Side-chain replacements in a minibinder against a Sphingomonas AsnC family protein

The target was an AsnC family protein from Sphingomonas.

Target sequence: MSATNENFMFASPWTSEDCAVLRGLHARETPMPEIARYLGRSQDDVRSKAYELGLSVISFRHSVAA

Starting minibinder sequence: MSRVEREVRAIVAELRPEILRELRKARSEAEMEDDLGYFVVPMLMRLRAKRRAAGLPVKTSPAESEEIFQTFKRLFKEIWREVKNE

Predicted structure:
Amino acid sequence: MSATNENFMFASPWTSEDCAVLRGLHARETPMPEIARYLGRSQDDVRSKAYELGLSVISFRHSVAA
Amino acid sequence: MSRVEREVRAIVAELRPEILRELRKARSEAEMEDDLGYFVVPMLMRLRAKRRAAGLPVKTSPAESEEIFQTFKRLFKEIWREVKNE
Repeated sequence: MSATNENFMFASPWTSEDCAVLRGLHARETPMPEIARYLGRSQDDVRSKAYELGLSVISFRHSVAA
Repeated sequence: MSRVEREVRAIVAELRPEILRELRKARSEAEMEDDLGYFVVPMLMRLRAKRRAAGLPVKTSPAESEEIFQTFKRLFKEIWREVKNE
């Protein structure tokens, strides 16, 4: 089966449980590699979802620049 | 009462002292939601360990996983309501 960029655009669905876990682990400052490993997702997938949810990705972008 | 309900209630009872300690610090619904997400991890670890010890399957279907999470969320929010009424 040939993979396309469109296939990677449709990453595995994030469940309510996965989103809740991401928020909680992020709030406790869990390292991104550990969050990704626990959720069974790539770090890029986790980082994209964190940005969508308004988590550390946004803070990292803004606080580092300040 | 379903087996999931019974299992999750038992685990929430075990975690209750820690949940109360964190929820008494929470200053907003957003902080409560953060705590909820954090406690999903130890809840699932205990559930899997208990099933393993009982010789039961540890893997869950998507439907069962959702039932487990929604049950935990409901029970967790009941504790939150108790804390808000203190």

Every structure and binding outcome here was computed, and none was measured.

The first candidate carried p.Met45Phe in the binder's second helix. When this replacement was modeled, the complex with the target was greatly stabilized relative to the starting design. Neither methionine nor phenylalanine kept a steady contact with the target, so the contacts did not explain the gain. A rigid aromatic ring may have improved packing within the binder. This candidate became the template, meaning the best design so far, on which the next candidate was built and against which it was judged.

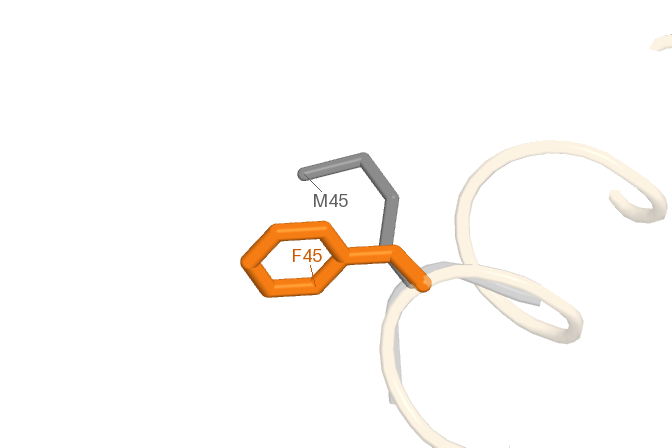
Close-up of p.Met45Phe, with the old side chain gray and the new one orange; target residues, blue in close-ups, were too distant to be drawn here. These views use one predicted model apiece and draw its polar contacts as dashes; the text follows the consensus of the predictions, so the two can differ.

The variant with p.Ser61Asp in a binder loop and p.Ile79Leu in the third helix was predicted to bind the target more avidly than the template. Neither position had a lasting target contact before or after. Aspartate can stabilize turns and leucine generally suits a helix better than isoleucine, so the benefit may have come through the binder's fold, although it could not be assigned to either replacement. Both were carried forward.

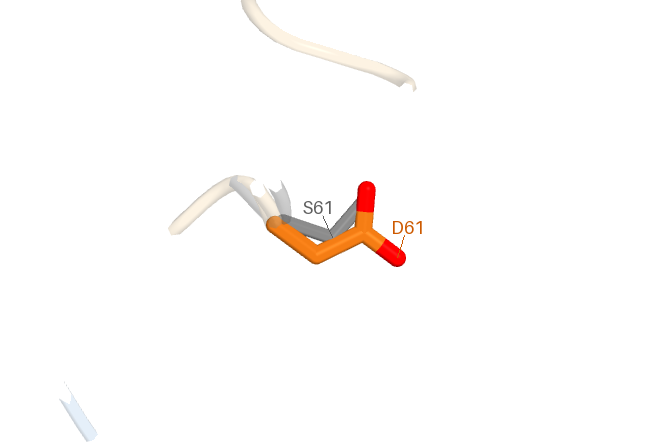
Close-up of p.Ser61Asp, with the old binder laid onto the new pose and no target residue near enough to draw.

Were the binder to take on p.Asp34His in its second helix, the predicted result would be a large loss of binding. Asp34 had rested against target Ala27, whereas the histidine variant could not be placed on the target with confidence. The ring may have fitted poorly there, or the negative charge may have mattered beside an arginine-bearing stretch of the target. The template was kept.

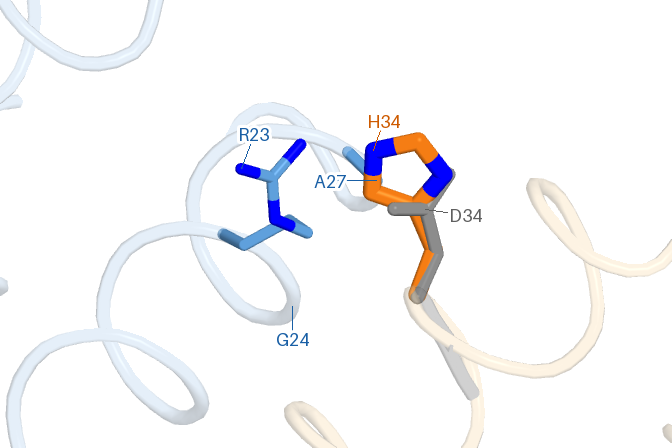
Close-up of p.Asp34His, with the variant laid onto the earlier design's pose beside target Arg23, Gly24 and Ala27.

Edited by p.Asp34Ser at the same position, the binder was expected to bind much less strongly than the template. No reliable arrangement of the complex emerged to replace the one in which aspartate met target Ala27. Serine is small and polar, so excess bulk could not account for both results at this site. Loss of the carboxylate was the simpler inference, and Asp34 stayed.

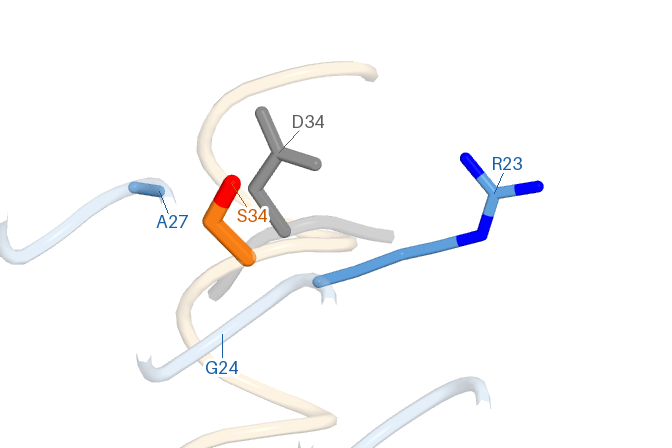
Close-up of p.Asp34Ser with target Arg23, Gly24 and Ala27.

The modeled interface after p.Tyr38Leu in the second helix and p.Phe69Tyr in the third was plausibly far less stable. In the template, binder Tyr38 lay against target Gly24 and Arg28, and binder Phe69 covered target Ser16, Glu17 and Ala20. With both changed, the binding mode became uncertain. Leucine removed a flat ring at one site and tyrosine added a hydroxyl at the other; either or both could have been responsible. Neither was retained.

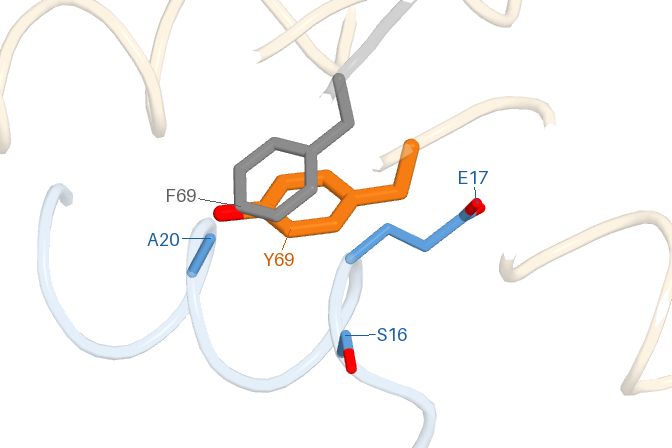
Close-up of p.Phe69Tyr with target Ser16, Glu17 and Ala20.

When p.Tyr38Pro was modeled in the binder, the complex was severely destabilized. The tyrosine's packing against target Gly24 and Arg28 was given up, and no dependable docking remained. Proline lacks the backbone amide hydrogen needed within a helix, so it probably distorted the second helix as well as removing a broad contact surface. The candidate was set aside.

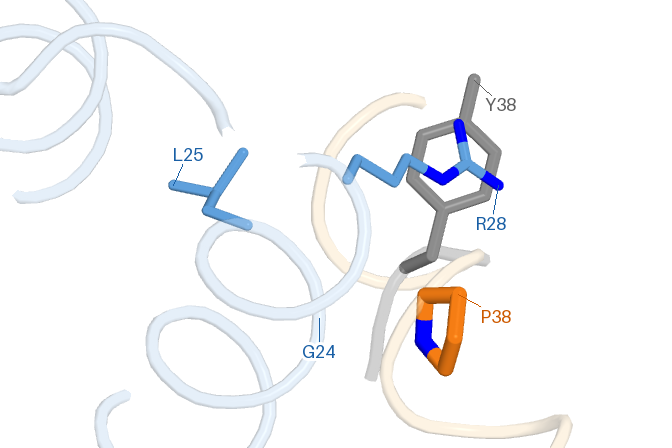
Close-up of binder p.Tyr38Pro with target Gly24, Leu25 and Arg28.

The p.Gly37Val variant, altered in the second helix, was predicted to bind far less avidly than the template. Binder Gly37 had only grazed target Ala20, Val21 and Gly24, yet with valine the binder had no well-defined position on the target. The absence of a side chain probably let the two helices approach closely, leaving little room for a branched group. Glycine was retained.

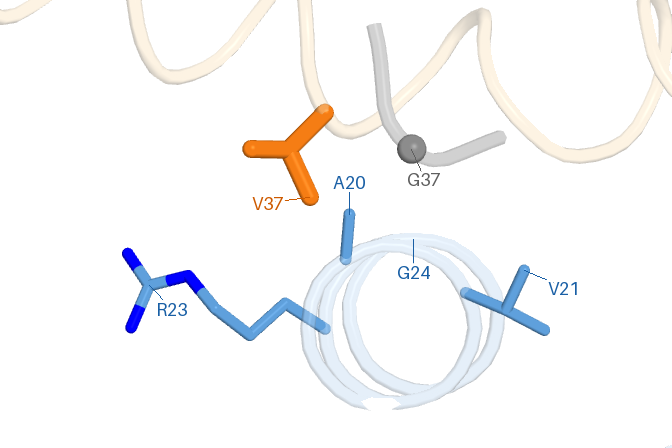
Close-up of p.Gly37Val with target Ala20, Val21, Arg23 and Gly24.

Were the binder to take on p.Phe69Ile in its third helix, the computed result would be a steep loss of binding. The phenyl ring had spanned target Ser16, Glu17 and Ala20, while the isoleucine variant yielded no trustworthy complex. Hydrophobicity alone therefore seemed insufficient, perhaps because a shorter, beta-branched side chain could not match the ring's reach and flat face. The template did not change.

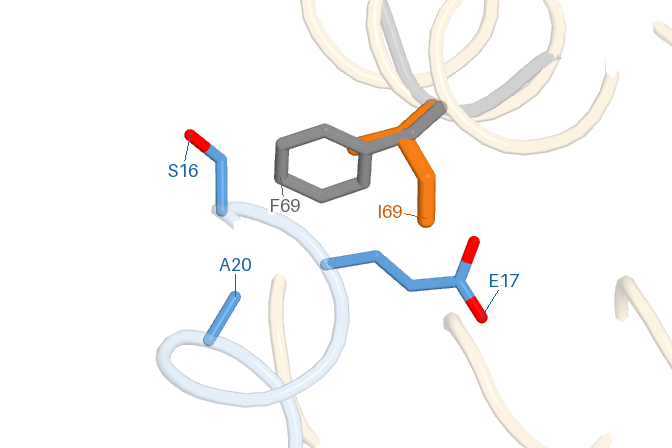
Close-up of p.Phe69Ile, with the variant laid onto the earlier design's pose beside target Ser16, Glu17 and Ala20.

With p.Asp35Ala in its second helix, the binder was expected to bind the target much less strongly. Asp35 had formed a salt bridge with target Arg28, and the alanine variant could not be docked reliably. Alanine suits a helix well but offers nothing to pair with a positive guanidinium group, which suggested that the charge pair helped anchor the interface. Asp35 was kept.

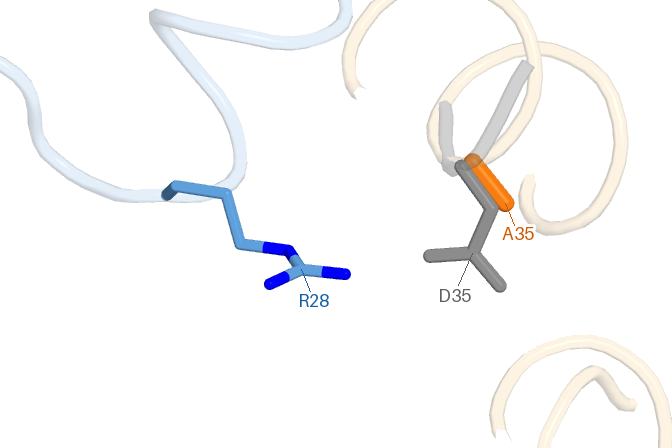
Close-up of p.Asp35Ala with target Arg28.

The predicted interface after p.Arg48Ala, further along the binder's second helix, was plausibly much less stable than the template's. Neither arginine nor alanine touched the target consistently, leaving the loss unexplained by the contacts. Arg48 may have supported the binder's own structure or contributed a longer-range electrostatic attraction. The replacement was dropped.

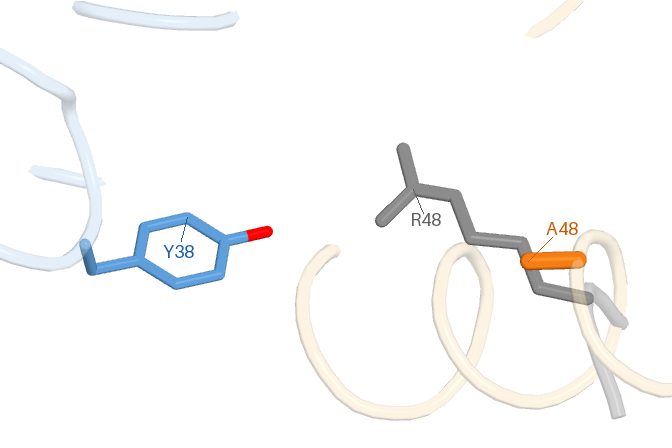
Close-up of p.Arg48Ala with target Tyr38.

When p.Asp34Lys was modeled in the second helix, the complex was strongly destabilized. Where aspartate had sat against target Ala27, lysine left the binder's placement unresolved. A positive charge could have been repelled by target Arg23 and Arg28. However, histidine, serine and lysine had all fared badly despite their differences, which pointed to a need for the short acidic side chain itself. The template stood.

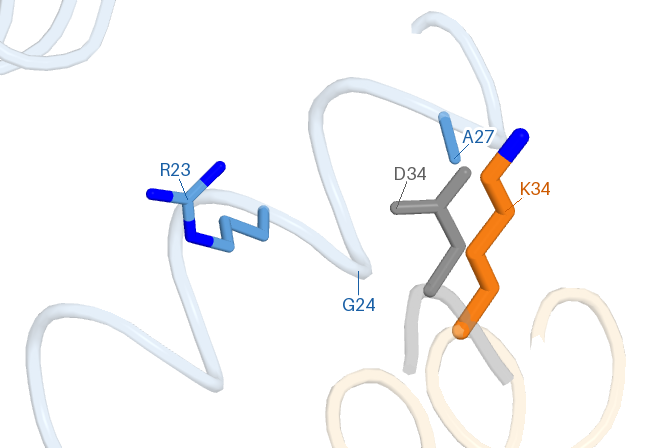
Close-up of p.Asp34Lys with target Arg23, Gly24 and Ala27.

The p.Glu66Leu variant, changed in the third helix, was predicted to bind much less avidly than the template. Binder Glu66 had made only glancing contact with target Ser16, and leucine gave no convincing bound arrangement. So light a contact did not readily explain so large a loss, though a hydrophobic group may have been ill suited to a polar edge of the interface. Glu66 remained.

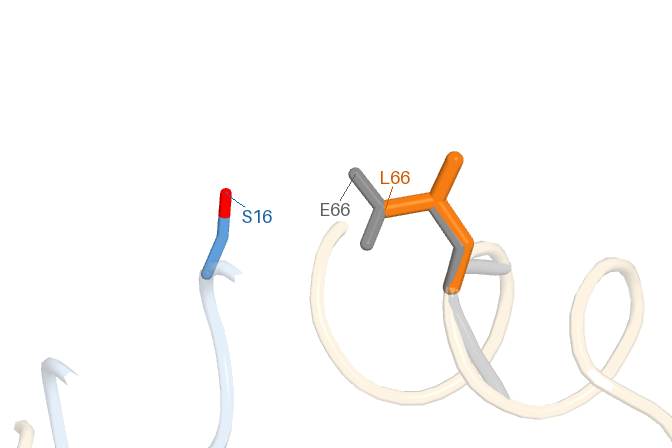
Close-up of p.Glu66Leu, with the variant laid onto the earlier design's pose beside target Ser16.

Were the binder to take on p.Leu44Lys in its second helix, the predicted result would be an improvement in binding. Leucine had merely brushed target Glu17 and the target's own Tyr38. Lysine lay along Glu17 and formed a salt bridge with it. The gain probably arose because its flexible carbon chain could still pack while its amino group answered a negative charge that leucine could not. This candidate became the template.

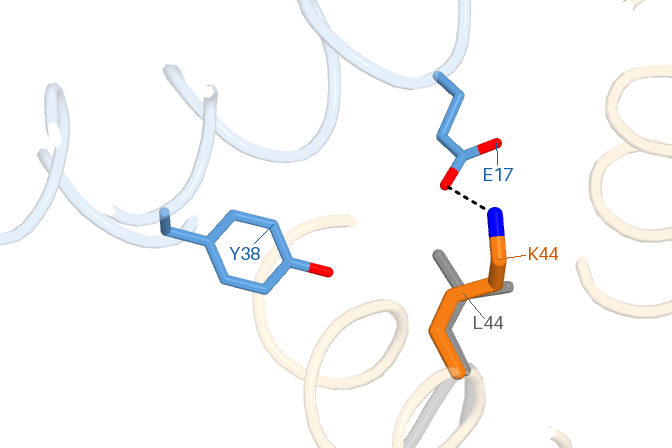
Close-up of p.Leu44Lys with target Glu17 and Tyr38.

Edited by p.Ala13Arg in its first helix, the binder was expected to bind about as strongly as the new template. Neither residue had a persistent contact with the target. The added length and charge apparently found no partner across the interface and did no evident harm. The replacement was not carried forward.

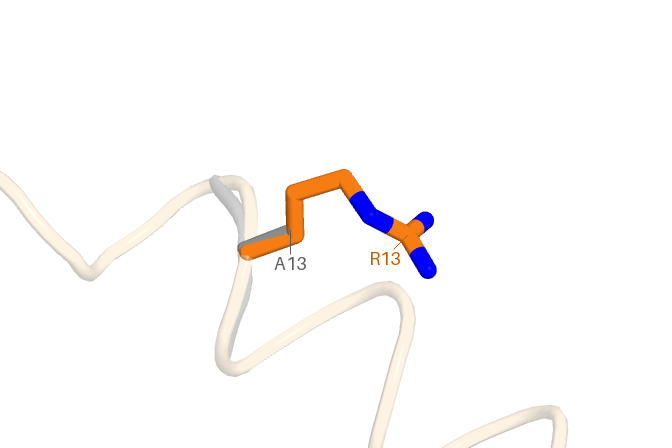
Close-up of p.Ala13Arg, with no target residue near enough to draw.

The modeled interface after p.Gly37Leu in the second helix was plausibly far less stable. Glycine's light touch on target Ala20, Val21 and Gly24 gave way to a complex too uncertain to interpret. Leucine is a better helix former than valine, so their shared outcome argued for crowding against the target more than for a weakened binder helix. Gly37 stayed in the template.

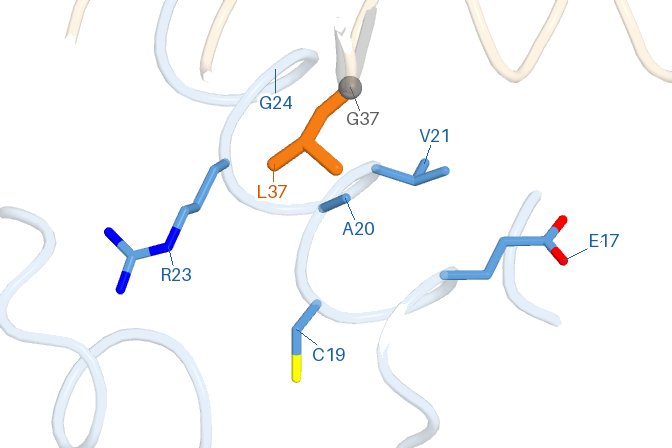
Close-up of p.Gly37Leu, with the variant laid onto the earlier design's pose beside target residues including Ala20, Val21 and Gly24.

When p.Lys44Arg was modeled in the second helix, the stability of the complex was essentially unaffected. Arginine preserved the salt bridge with target Glu17, although it did not lie along that residue as lysine had. Taken with the leucine result, this suggested that positive charge mattered more here than exact shape. With no clear gain, the template kept lysine.

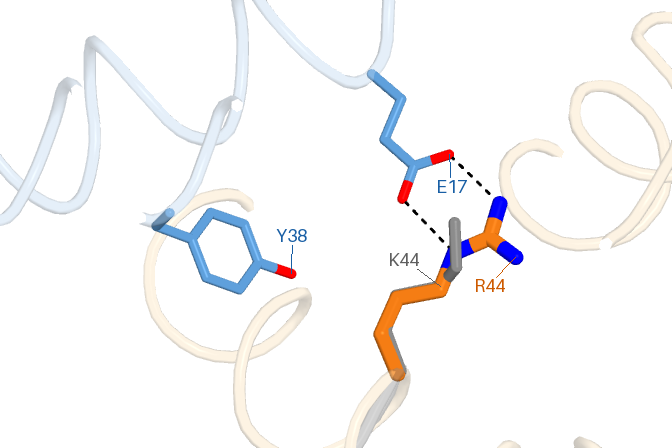
Close-up of p.Lys44Arg with target Glu17 and Tyr38, the old binder laid onto the new pose.

The variant combining p.Glu22Arg in the first helix with p.Tyr38Met in the second was predicted to bind less avidly than the template. Binder Glu22 had formed a salt bridge with target Arg28, whereas Arg22 held no steady target contact. Methionine still lay against target Gly24 and Arg28, as tyrosine had, but the bridge from binder Asp35 to Arg28 also disappeared. Leaving that arginine without its acidic partners was a likely cause, although the effects of the two replacements could not be separated. Neither was adopted.

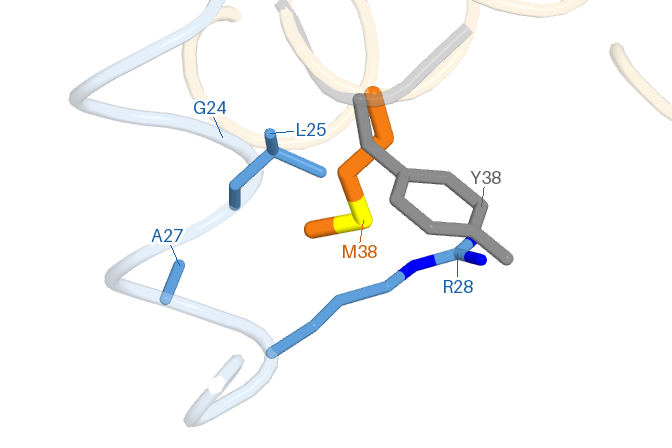
Close-up of binder p.Tyr38Met with target Gly24, Leu25, Ala27 and Arg28.

Were the binder to take on p.Tyr38Gln and p.Val40Met, both in its second helix, the computed result would be a loss of binding. Glutamine kept the packing against target Gly24 and Arg28 and added hydrogen bonds to the Gly24 backbone and to Arg28. Methionine, like valine, rested on target Glu17 and Val21. Elsewhere, binder Asp35 lost its salt bridge with target Arg28, and binder Val41 lost contact with target Leu25. The new hydrogen bonds apparently did not repay those losses, though neither replacement could be singled out. The template was retained.

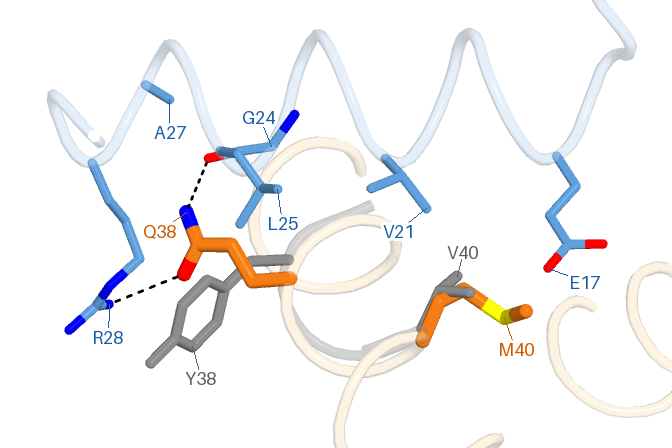
Close-up of binder p.Tyr38Gln and p.Val40Met with target Glu17, Val21, Gly24, Leu25, Ala27 and Arg28.

The best design overall carried p.Leu44Lys, p.Met45Phe, p.Ser61Asp and p.Ile79Leu. It was predicted to bind far better than the starting design, and its interface was modeled with confidence.

Final sequence: MSRVEREVRAIVAELRPEILRELRKARSEAEMEDDLGYFVVPMKFRLRAKRRAAGLPVKTDPAESEEIFQTFKRLFKELWREVKNE

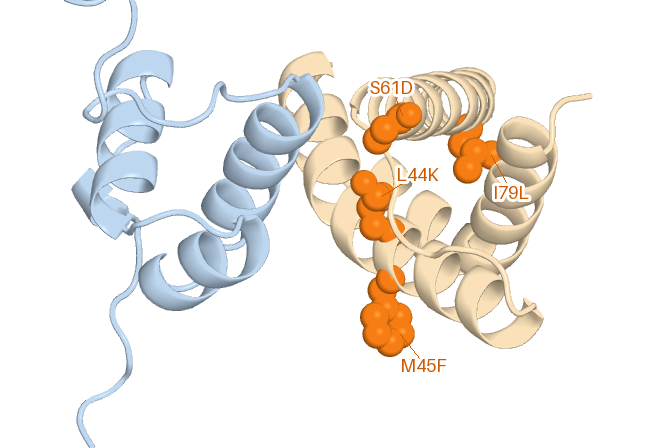
The whole final complex, with the target pale blue, the binder pale orange and the side chains that differ from the start as orange spheres.

The predictions favored a binder that packed closely against the helical target surface from Ser16 to Arg28 and matched the charge at each end. Target Arg28 was paired with acidic side chains at binder positions 22 and 35. Target Glu17 was best met by a positive residue at binder position 44, where lysine and arginine served about equally.

For packing, the models favored aspartate at binder position 34 against target Ala27, glycine at 37 where the helices met, tyrosine at 38 over target Gly24 and Arg28, and phenylalanine at 69 across target Ser16, Glu17 and Ala20. Binder Val40, on target Glu17 and Val21, and binder Val41, on target Leu25 and Tyr38, completed the final interface, though neither was tested alone. Binder residues with little or no target contact also mattered: the predictions favored Phe45, Arg48, Glu66 and the combination of Asp61 with Leu79.

The predictions argued against adding bulk at binder position 37, removing the acids at 34, 35 or 66, trimming Arg48 to alanine, placing proline at 38, or exchanging the ring at 69 for a branched side chain. Other departures from binder Tyr38 were also disfavored, but were tried only alongside a second replacement. Above all, the predictions favored keeping the close fit and the salt bridges to target Glu17 and Arg28 intact.